User: The target is UPF0102 protein B6D55_00125, from an unclassified member of Candidatus Omnitrophota. Where does this 66-residue minibinder sit on it?

Target: MNKGRVYEEKASQFLSLKGYKILERNFFSSAGEIDIIAQDKRDLVFVEVKERKNTFYSPYEAVERNKRRKIIQTAKYYLLRRKIKNTPLRFDVVSITEGKNWRVYELIKDAFSVDE

Starting binder: MTKKEALELADKIIKENIKELNKYLGNMDEDTVLPIIEVDGSNVHMKLMGIDILIDSDPKYDKEDE

Structure prediction before any mutation:
């Protein structure tokens, strides 16, 4: 409960610093969940937050196939519930690496797509 | 962490990302990979190969009231 929300809050602050507008957090459907939903210019962005401790995150580490499917299905449900049409979609990853006296945020834009 | 330590961590992150990218793509000219680095107080902002990175050298900004 609290740790997951703490890192999502930190990721939201980081995304806001990068010019994203945070729309929703912790959006759930029967298919899965999305950590952060945001607007980056014209793109509607679904963001997955990853946390690691005392090691560097590889920016090319792929989101697992089953996780991607759940995120995509939940995103489709979000579009229906909010009656959103004809908007560019994007799926981003924010990786947070926690050290003893430091924290590193990495934003990987367009980390995966519906077709790939 | 000190500013010097933050810059050393930035260098390590740059090297790891270049190493991983070369393994993945194989044909990149390492001499053309130019990170953009900006220092803002104790924090380091980087942009490397389309990845946005922030090193928060004093995460006590999240501190609770105590």
């Amino acid at each position: 409960m609290n740790k997951g929300r703490v890192y999502e809050e930190k990721a939201s602050q980081f995304l806001s610093l990068k010019g994203y507008k945070i729309l929703e957090r912790n959006f759930f459907s029967s298919a899965g969940e999305i950590d952060i939903i945001a607007q980056d210019k014209r793109d509607l962005v679904f963001v997955e937050v990853k946390e690691r401790k005392n090691t560097f995150y590889s920016p090319y580490e792929a989101v697992e196939r089953n996780k991607r499917r759940k995120i995509i299905q939940t995103a489709k449900y979000y579009l229906l519930r909010r009656k959103i049409k004809n908007t560019p979609l994007r799926f981003d990853v924010v990786s947070i690496t926690e050290g003893k006296n430091w924290r590193v945020y990495e934003l990987i834009k367009d980390a995966f797509s519906v077709d790939e | 962490m000190t500013k010097k330590e933050a810059l050393e961590l930035a260098d390590k992150i740059i090297k790891e990302n270049i190493k991983e990218l070369n393994k993945y793509l194989g044909n990149m000219d390492e001499d053309t990979v130019l990170p953009i680095i900006e220092v803002d107080g104790s924090n380091v902002h980087m942009k490397l190969m389309g990845i946005d990175i922030l090193i928060d050298s004093d995460p006590k900004y999240d501190k609770e009231d105590e």

Reply: It lies along an exposed strand. The binder's third strand pairs with it through backbone hydrogen bonds to target Arg103, Tyr105 and Leu107, while the binder's first helix covers a target loop carrying Phe56, Pro59 and Tyr60. All structures and outcomes here are computed predictions, not measurements.

User: After changing binder Lys12 to Val and Pro59 to Leu, does it bind more or less avidly?

Reply: Less avidly, the predictions suggest. Originally, Lys12 in the first helix rests against target Phe56, and binder Pro59, in a loop, against target Asn101 and Trp102. The mutant cannot be placed reliably, so neither substitution can be singled out. The starting binder remains the template, the best design so far, on which each mutant is built.

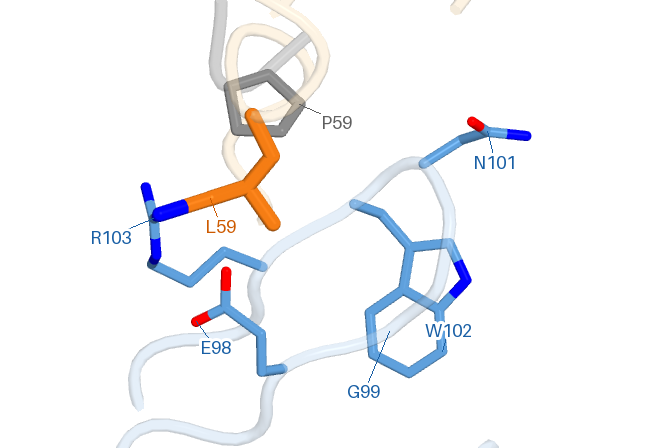
Binder Pro59 to Leu near target Asn101, Trp102 and Arg103, with the old side chain gray, the new one orange and target residues blue. Dashes in these pictures mark polar contacts in a single prediction; the description keeps to bonds found in a majority of the models.

User: What would you expect from Lys12 to Asn, Asp52 to Lys and Pro59 to Gln in the binder?

Reply: Expect weaker binding. Asp52, in the third strand, pairs with the backbone of target Leu107 and lies against target Lys18. A lysine there might be repelled, but the mutant's placement is uncertain and the other substitutions could matter too.

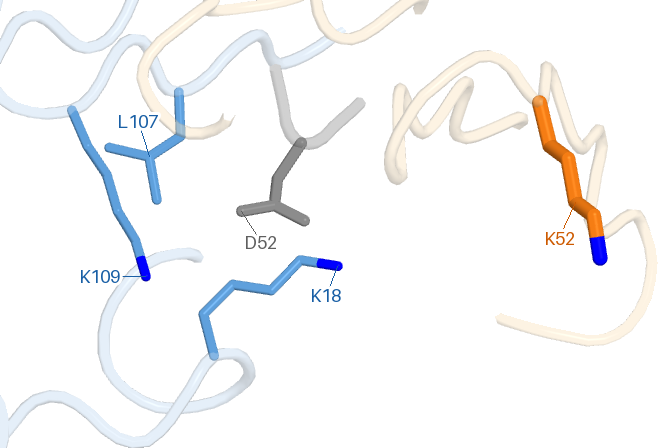
Binder Asp52 to Lys, overlaid on the earlier pose beside target Lys18, Leu107 and Lys109.

User: Does the mutant with Lys12 to Asn, Leu54 to Phe and Asp56 to Arg bind more tightly than the template?

Reply: No, less tightly, as modelled. In the template's third strand, Leu54 nestles against target Phe14 and Tyr105, and Asp56 meets target Arg103. Extra bulk or neighbouring positive charges could be responsible, though no dependable complex emerges to show it.

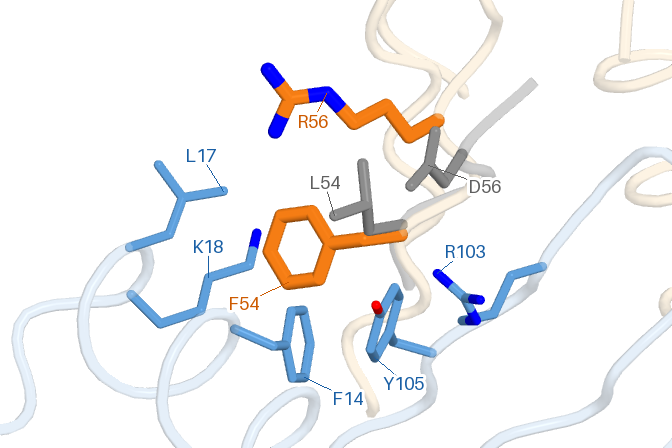
Binder Leu54 to Phe and Asp56 to Arg, overlaid on the earlier pose near target Phe14, Arg103 and Tyr105.

User: Suppose someone changes binder Ile36 to Ser. Is that an upgrade?

Reply: Yes, a predicted upgrade, and this becomes the template. The substitution puts a small polar side chain in place of a hydrophobic one in the first strand. Neither keeps in touch with the target, so the contacts do not explain the gain.

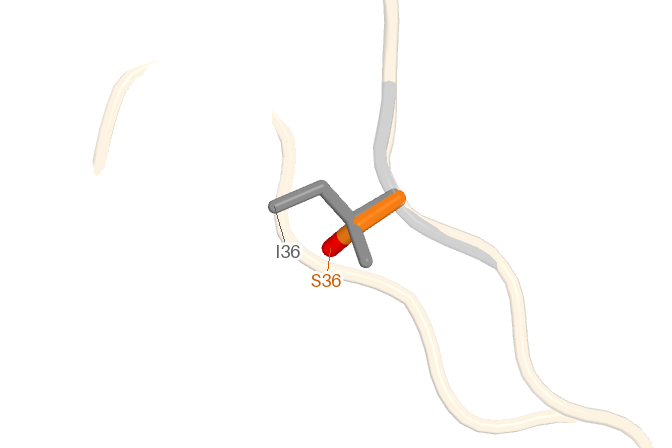
Binder Ile36 to Ser, with no target residue near enough to draw.

User: Is binder Asp56 to Leu an upgrade or a downgrade?

Reply: A large predicted downgrade. In this template, Asp56 forms both a backbone hydrogen bond and a salt bridge with target Arg103. Leucine cannot pair with that charge, which may be why, in this background, the mutant finds no convincing position on the target.

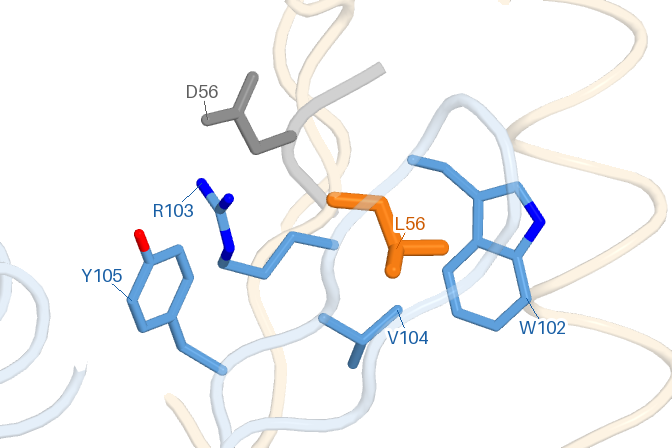
Binder Asp56 to Leu, overlaid on the earlier pose near target Arg103 and Tyr105.

User: After Glu16 to Met, Leu54 to Val and Asp65 to Pro, does the binder hold on more or less avidly?

Reply: Less avidly, by prediction. In the template, Glu16 in the first helix only grazes target Phe56, and Asp65 in the tail has no lasting contact. Valine may be too short to reach target Phe14 and Tyr105 as Leu54 does, but the modelled complex is too uncertain to assign blame.

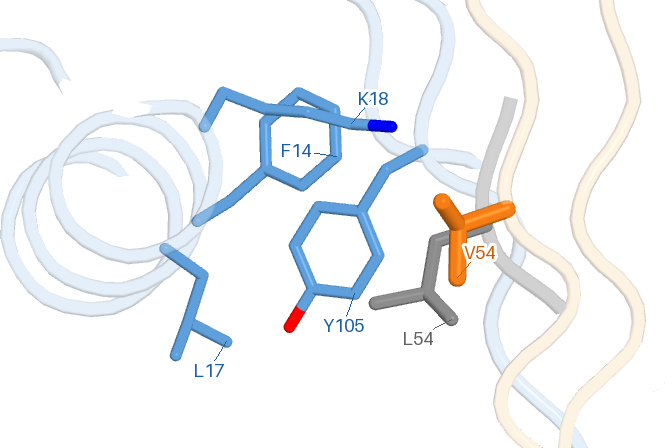
Binder Leu54 to Val near target Phe14 and Tyr105.

User: What would you expect from binder Asn17 to Tyr?

Reply: Expect stronger binding. Asn17, in the first helix, hydrogen-bonds to target Glu106. Tyrosine keeps that partner, adds a hydrogen bond to the backbone of target Tyr57 and leans on target Pro59. Aromatic rings pack well against proline, and these gains seem to outweigh a lost contact between binder Asp52 and target Lys18. Tyr17 joins the template.

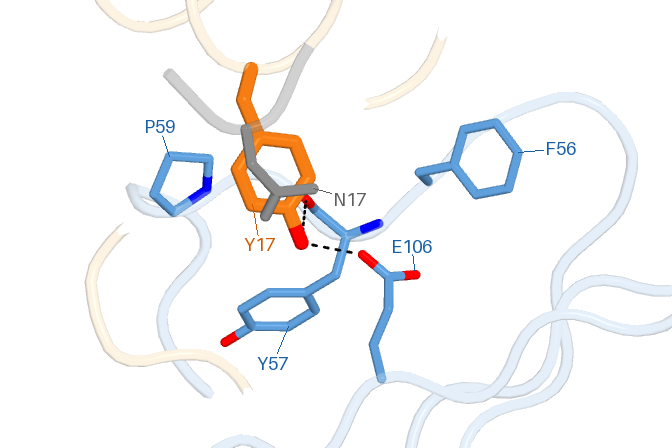
Binder Asn17 to Tyr among target Tyr57, Pro59 and Glu106.

User: Does a binder with Ile13 to Val, Asp52 to Glu and Pro59 to Lys bind more tightly than the template?

Reply: No, far less tightly in the predictions. In the first helix, Val13 keeps target Phe56 but loses target Val104, and binder Ile51 and Ile53 lose target Glu106. Glu52 gains salt bridges to target Lys18 and Lys109, while Lys59 gains one to target Glu98 but sits near the like-charged target Arg103. The new charge pairs apparently cannot make up for the lost packing and possible repulsion.

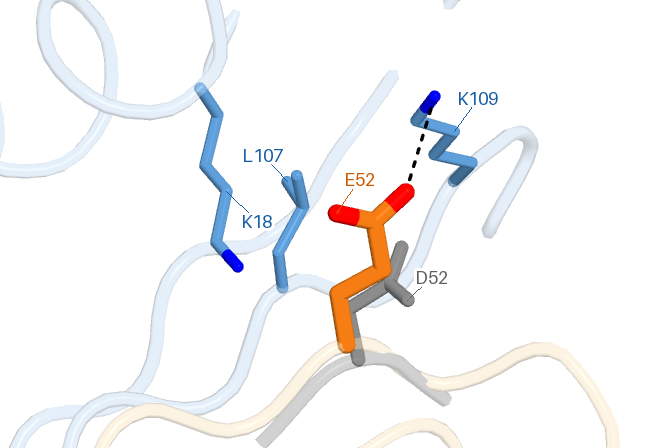
Binder Asp52 to Glu beside target Lys18, Leu107 and Lys109.

User: Suppose binder Leu21 goes to Glu and Leu25 to Asp. Is that an upgrade?

Reply: Yes, a computed upgrade, and both enter the template. In the first helix, Leu21 lies against target Tyr60; glutamate preserves that contact and adds a hydrogen bond, plausibly suiting a ring with a polar hydroxyl. Leu25 only brushes the same tyrosine, and Asp25 has no steady partner. Their separate contributions are unknown.

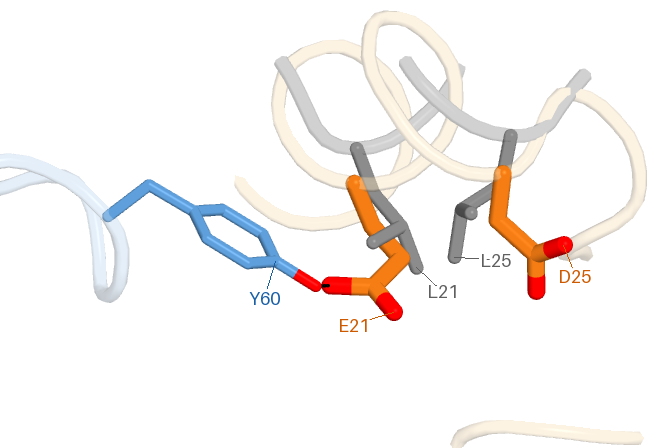
Binder Leu21 to Glu and Leu25 to Asp near target Tyr60.

User: Is the mutant with Ile51 to Val, Asp56 to Leu and Glu66 to Leu an upgrade or a downgrade?

Reply: An upgrade, as modelled, and all three are carried forward. Val51, in the third strand, retains target Glu106 and Ile108 and adds target Pro59. Leu56 keeps the backbone bond to target Arg103 but now packs against target Tyr105. Where Glu66 has no stable contact, Leu66 reaches target Gln13, Phe14 and Tyr105. Elsewhere, binder Tyr17 gains target Ser58, while binder Asp62 loses a salt bridge to target Lys10.

Leu56 fares badly alone in an earlier template, so context seems to matter. The two leucines may cover the aromatic patch together, or the other substitutions may offset its cost.

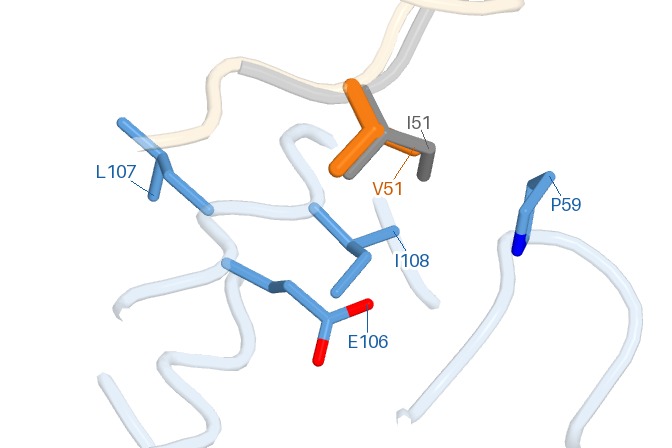
Binder Ile51 to Val among target Pro59, Glu106 and Ile108.

User: After Leu54 to Tyr, does the binder bind more or less avidly?

Reply: Less avidly, the predictions say. Tyrosine keeps target Phe14 and the backbone bond to target Tyr105, but its packing moves from Tyr105 to target Lys18. Binder Glu21 also loses its hydrogen bond to target Tyr60. The large ring probably fits this spot less well than leucine.

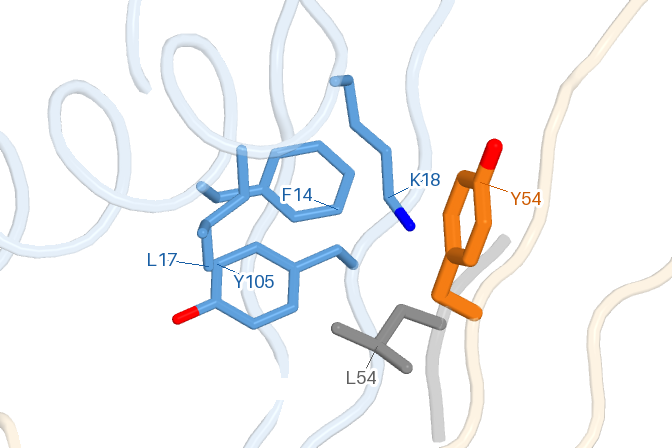
Binder Leu54 to Tyr near target Phe14, Lys18 and Tyr105.

User: What would you expect from Ile55 to Gln, Lys60 to Gln and Lys63 to Glu in the binder?

Reply: Expect much weaker binding. Ile55, in the third strand, sits against target Val104, whereas the two loop lysines only skim the target. Making that hydrophobic contact polar is a plausible cause, though it is not tested alone and the mutant has no trustworthy placement.

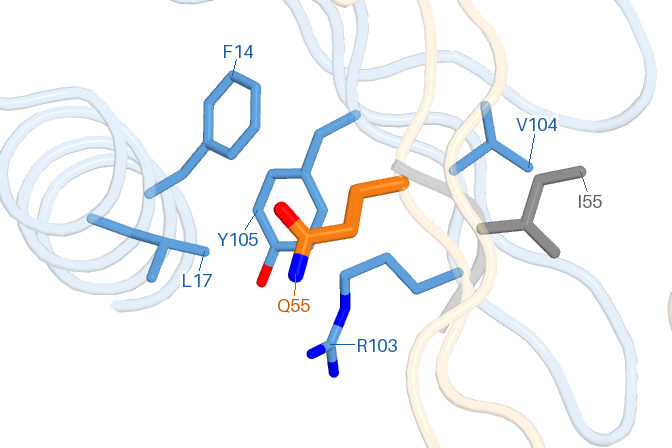
Binder Ile55 to Gln, overlaid on the earlier pose near target Arg103, Val104 and Tyr105.

User: Does the Val51 to Ile mutant bind more tightly than the template?

Reply: No, it is predicted to bind far less tightly. Restoring isoleucine keeps target Ile108 but gives up target Pro59 and Glu106, and binder Tyr17 loses target Ser58. This reversal isolates the value of Val51 in this template and suggests that the space is too snug for an extra carbon.

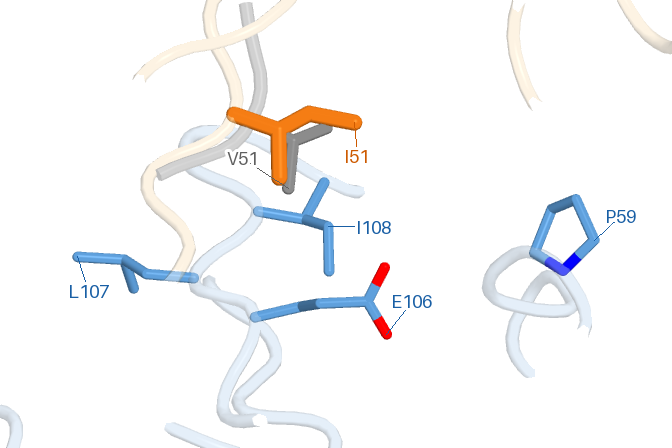
Binder Val51 to Ile among target Pro59, Glu106 and Ile108.

User: Suppose someone changes binder Leu9 to Ile. Is that an upgrade?

Reply: No, a steep computed downgrade. Leu9, in the first helix, spans target Phe56 and Trp102, while isoleucine touches only Trp102. The two side chains are the same size, so branching nearer the backbone probably prevents it from reaching both rings.

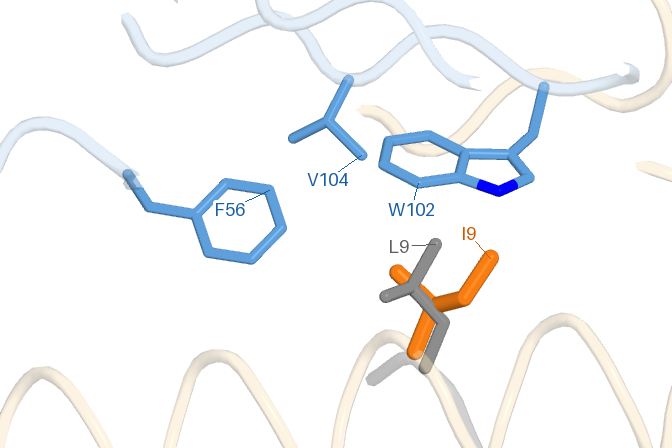
Binder Leu9 to Ile near target Phe56, Trp102 and Val104.

User: Is the mutant with Glu16 to Gln, Ile55 to Val and Ser57 to Pro an upgrade or a downgrade?

Reply: A large downgrade, by prediction. The contacts hardly explain it: Gln16 stays against target Phe56 and adds a hydrogen bond to its backbone, Val55 still meets target Val104, and Pro57, like serine, only grazes the target. Proline lacks a backbone amide hydrogen and might disturb the third strand.

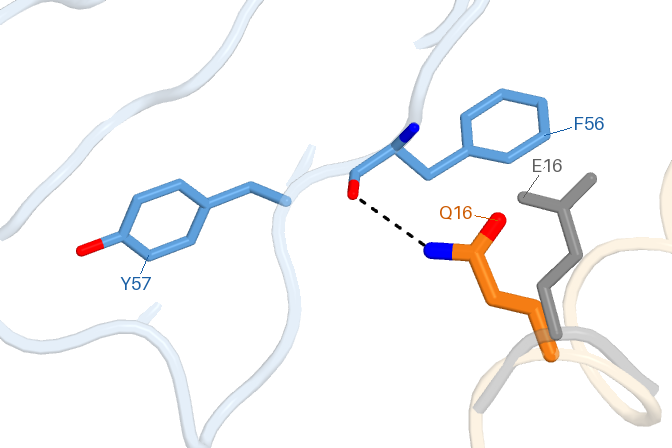
Binder Glu16 to Gln beside target Phe56 and Tyr57.

User: After Tyr17 to Ser, Glu21 to Leu and Glu64 to Ser, does the binder bind more or less avidly?

Reply: Far less avidly, as modelled. Ser17 loses the tyrosine's hold on target Tyr57, Ser58, Pro59 and Glu106, Leu21 no longer engages target Tyr60, and the binder shifts. Tail position 64 has no persistent contact either way, so the helix substitutions are the likelier cause.

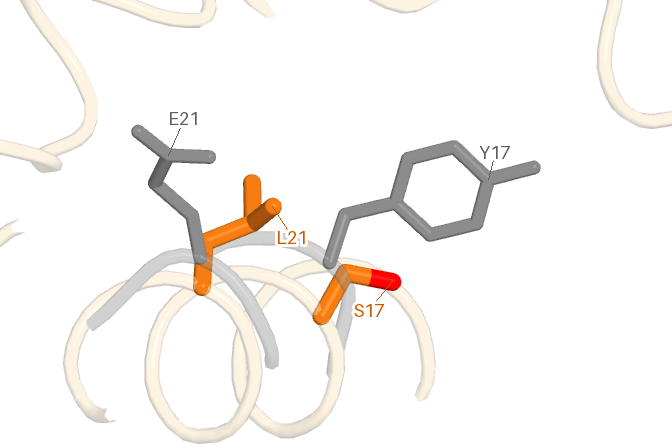
Binder Tyr17 to Ser and Glu21 to Leu, with the old binder overlaid on the new pose and no target residue near enough to draw.

User: Which design is best overall?

Reply: The one carrying Asn17 to Tyr, Leu21 to Glu, Leu25 to Asp, Ile36 to Ser, Ile51 to Val, Asp56 to Leu and Glu66 to Leu. It is predicted to bind far better than the start, with a confidently modelled interface.

Final binder: MTKKEALELADKIIKEYIKEENKYDGNMDEDTVLPSIEVDGSNVHMKLMGVDILILSDPKYDKEDL

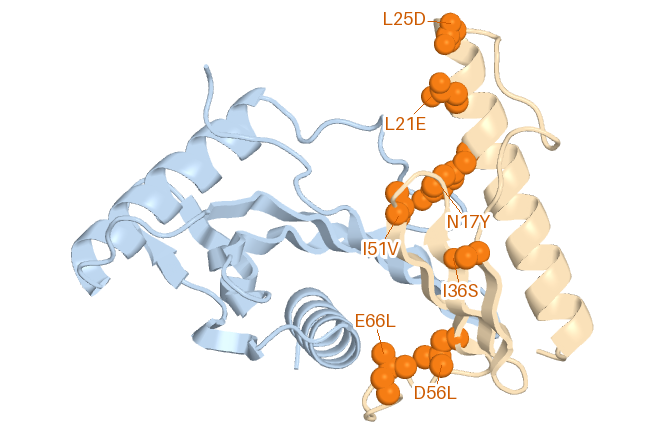
The final complex, with the target pale blue, the binder pale orange and side chains that differ from the start as orange spheres.

User: What does this target want from a binder?

Reply: The predictions favor a strand that pairs, through binder positions 52, 54 and 56, with the backbone of target Leu107, Tyr105 and Arg103. Its hydrophobic side chains should be closely sized: valine at 51 by target Pro59 and Ile108, leucine at 54 by target Phe14 and Tyr105, and probably isoleucine at 55 by target Val104. Leucines at 56 and 66 are supported only in combination, alongside Val51.

On the binder's helix, they favor leucine at 9 spanning target Phe56 and Trp102, tyrosine at 17 linking the target loop to Glu106, and probably isoleucine at 13 and a hydrogen-bonding glutamate at 21. Away from the interface, serine at 36 helps for unclear reasons.

They argue against extra bulk at binder positions 51 and 54, different branching at 9 and, more tentatively, a polar residue at 55, proline in the pairing strand, or salt bridges gained at the expense of packing.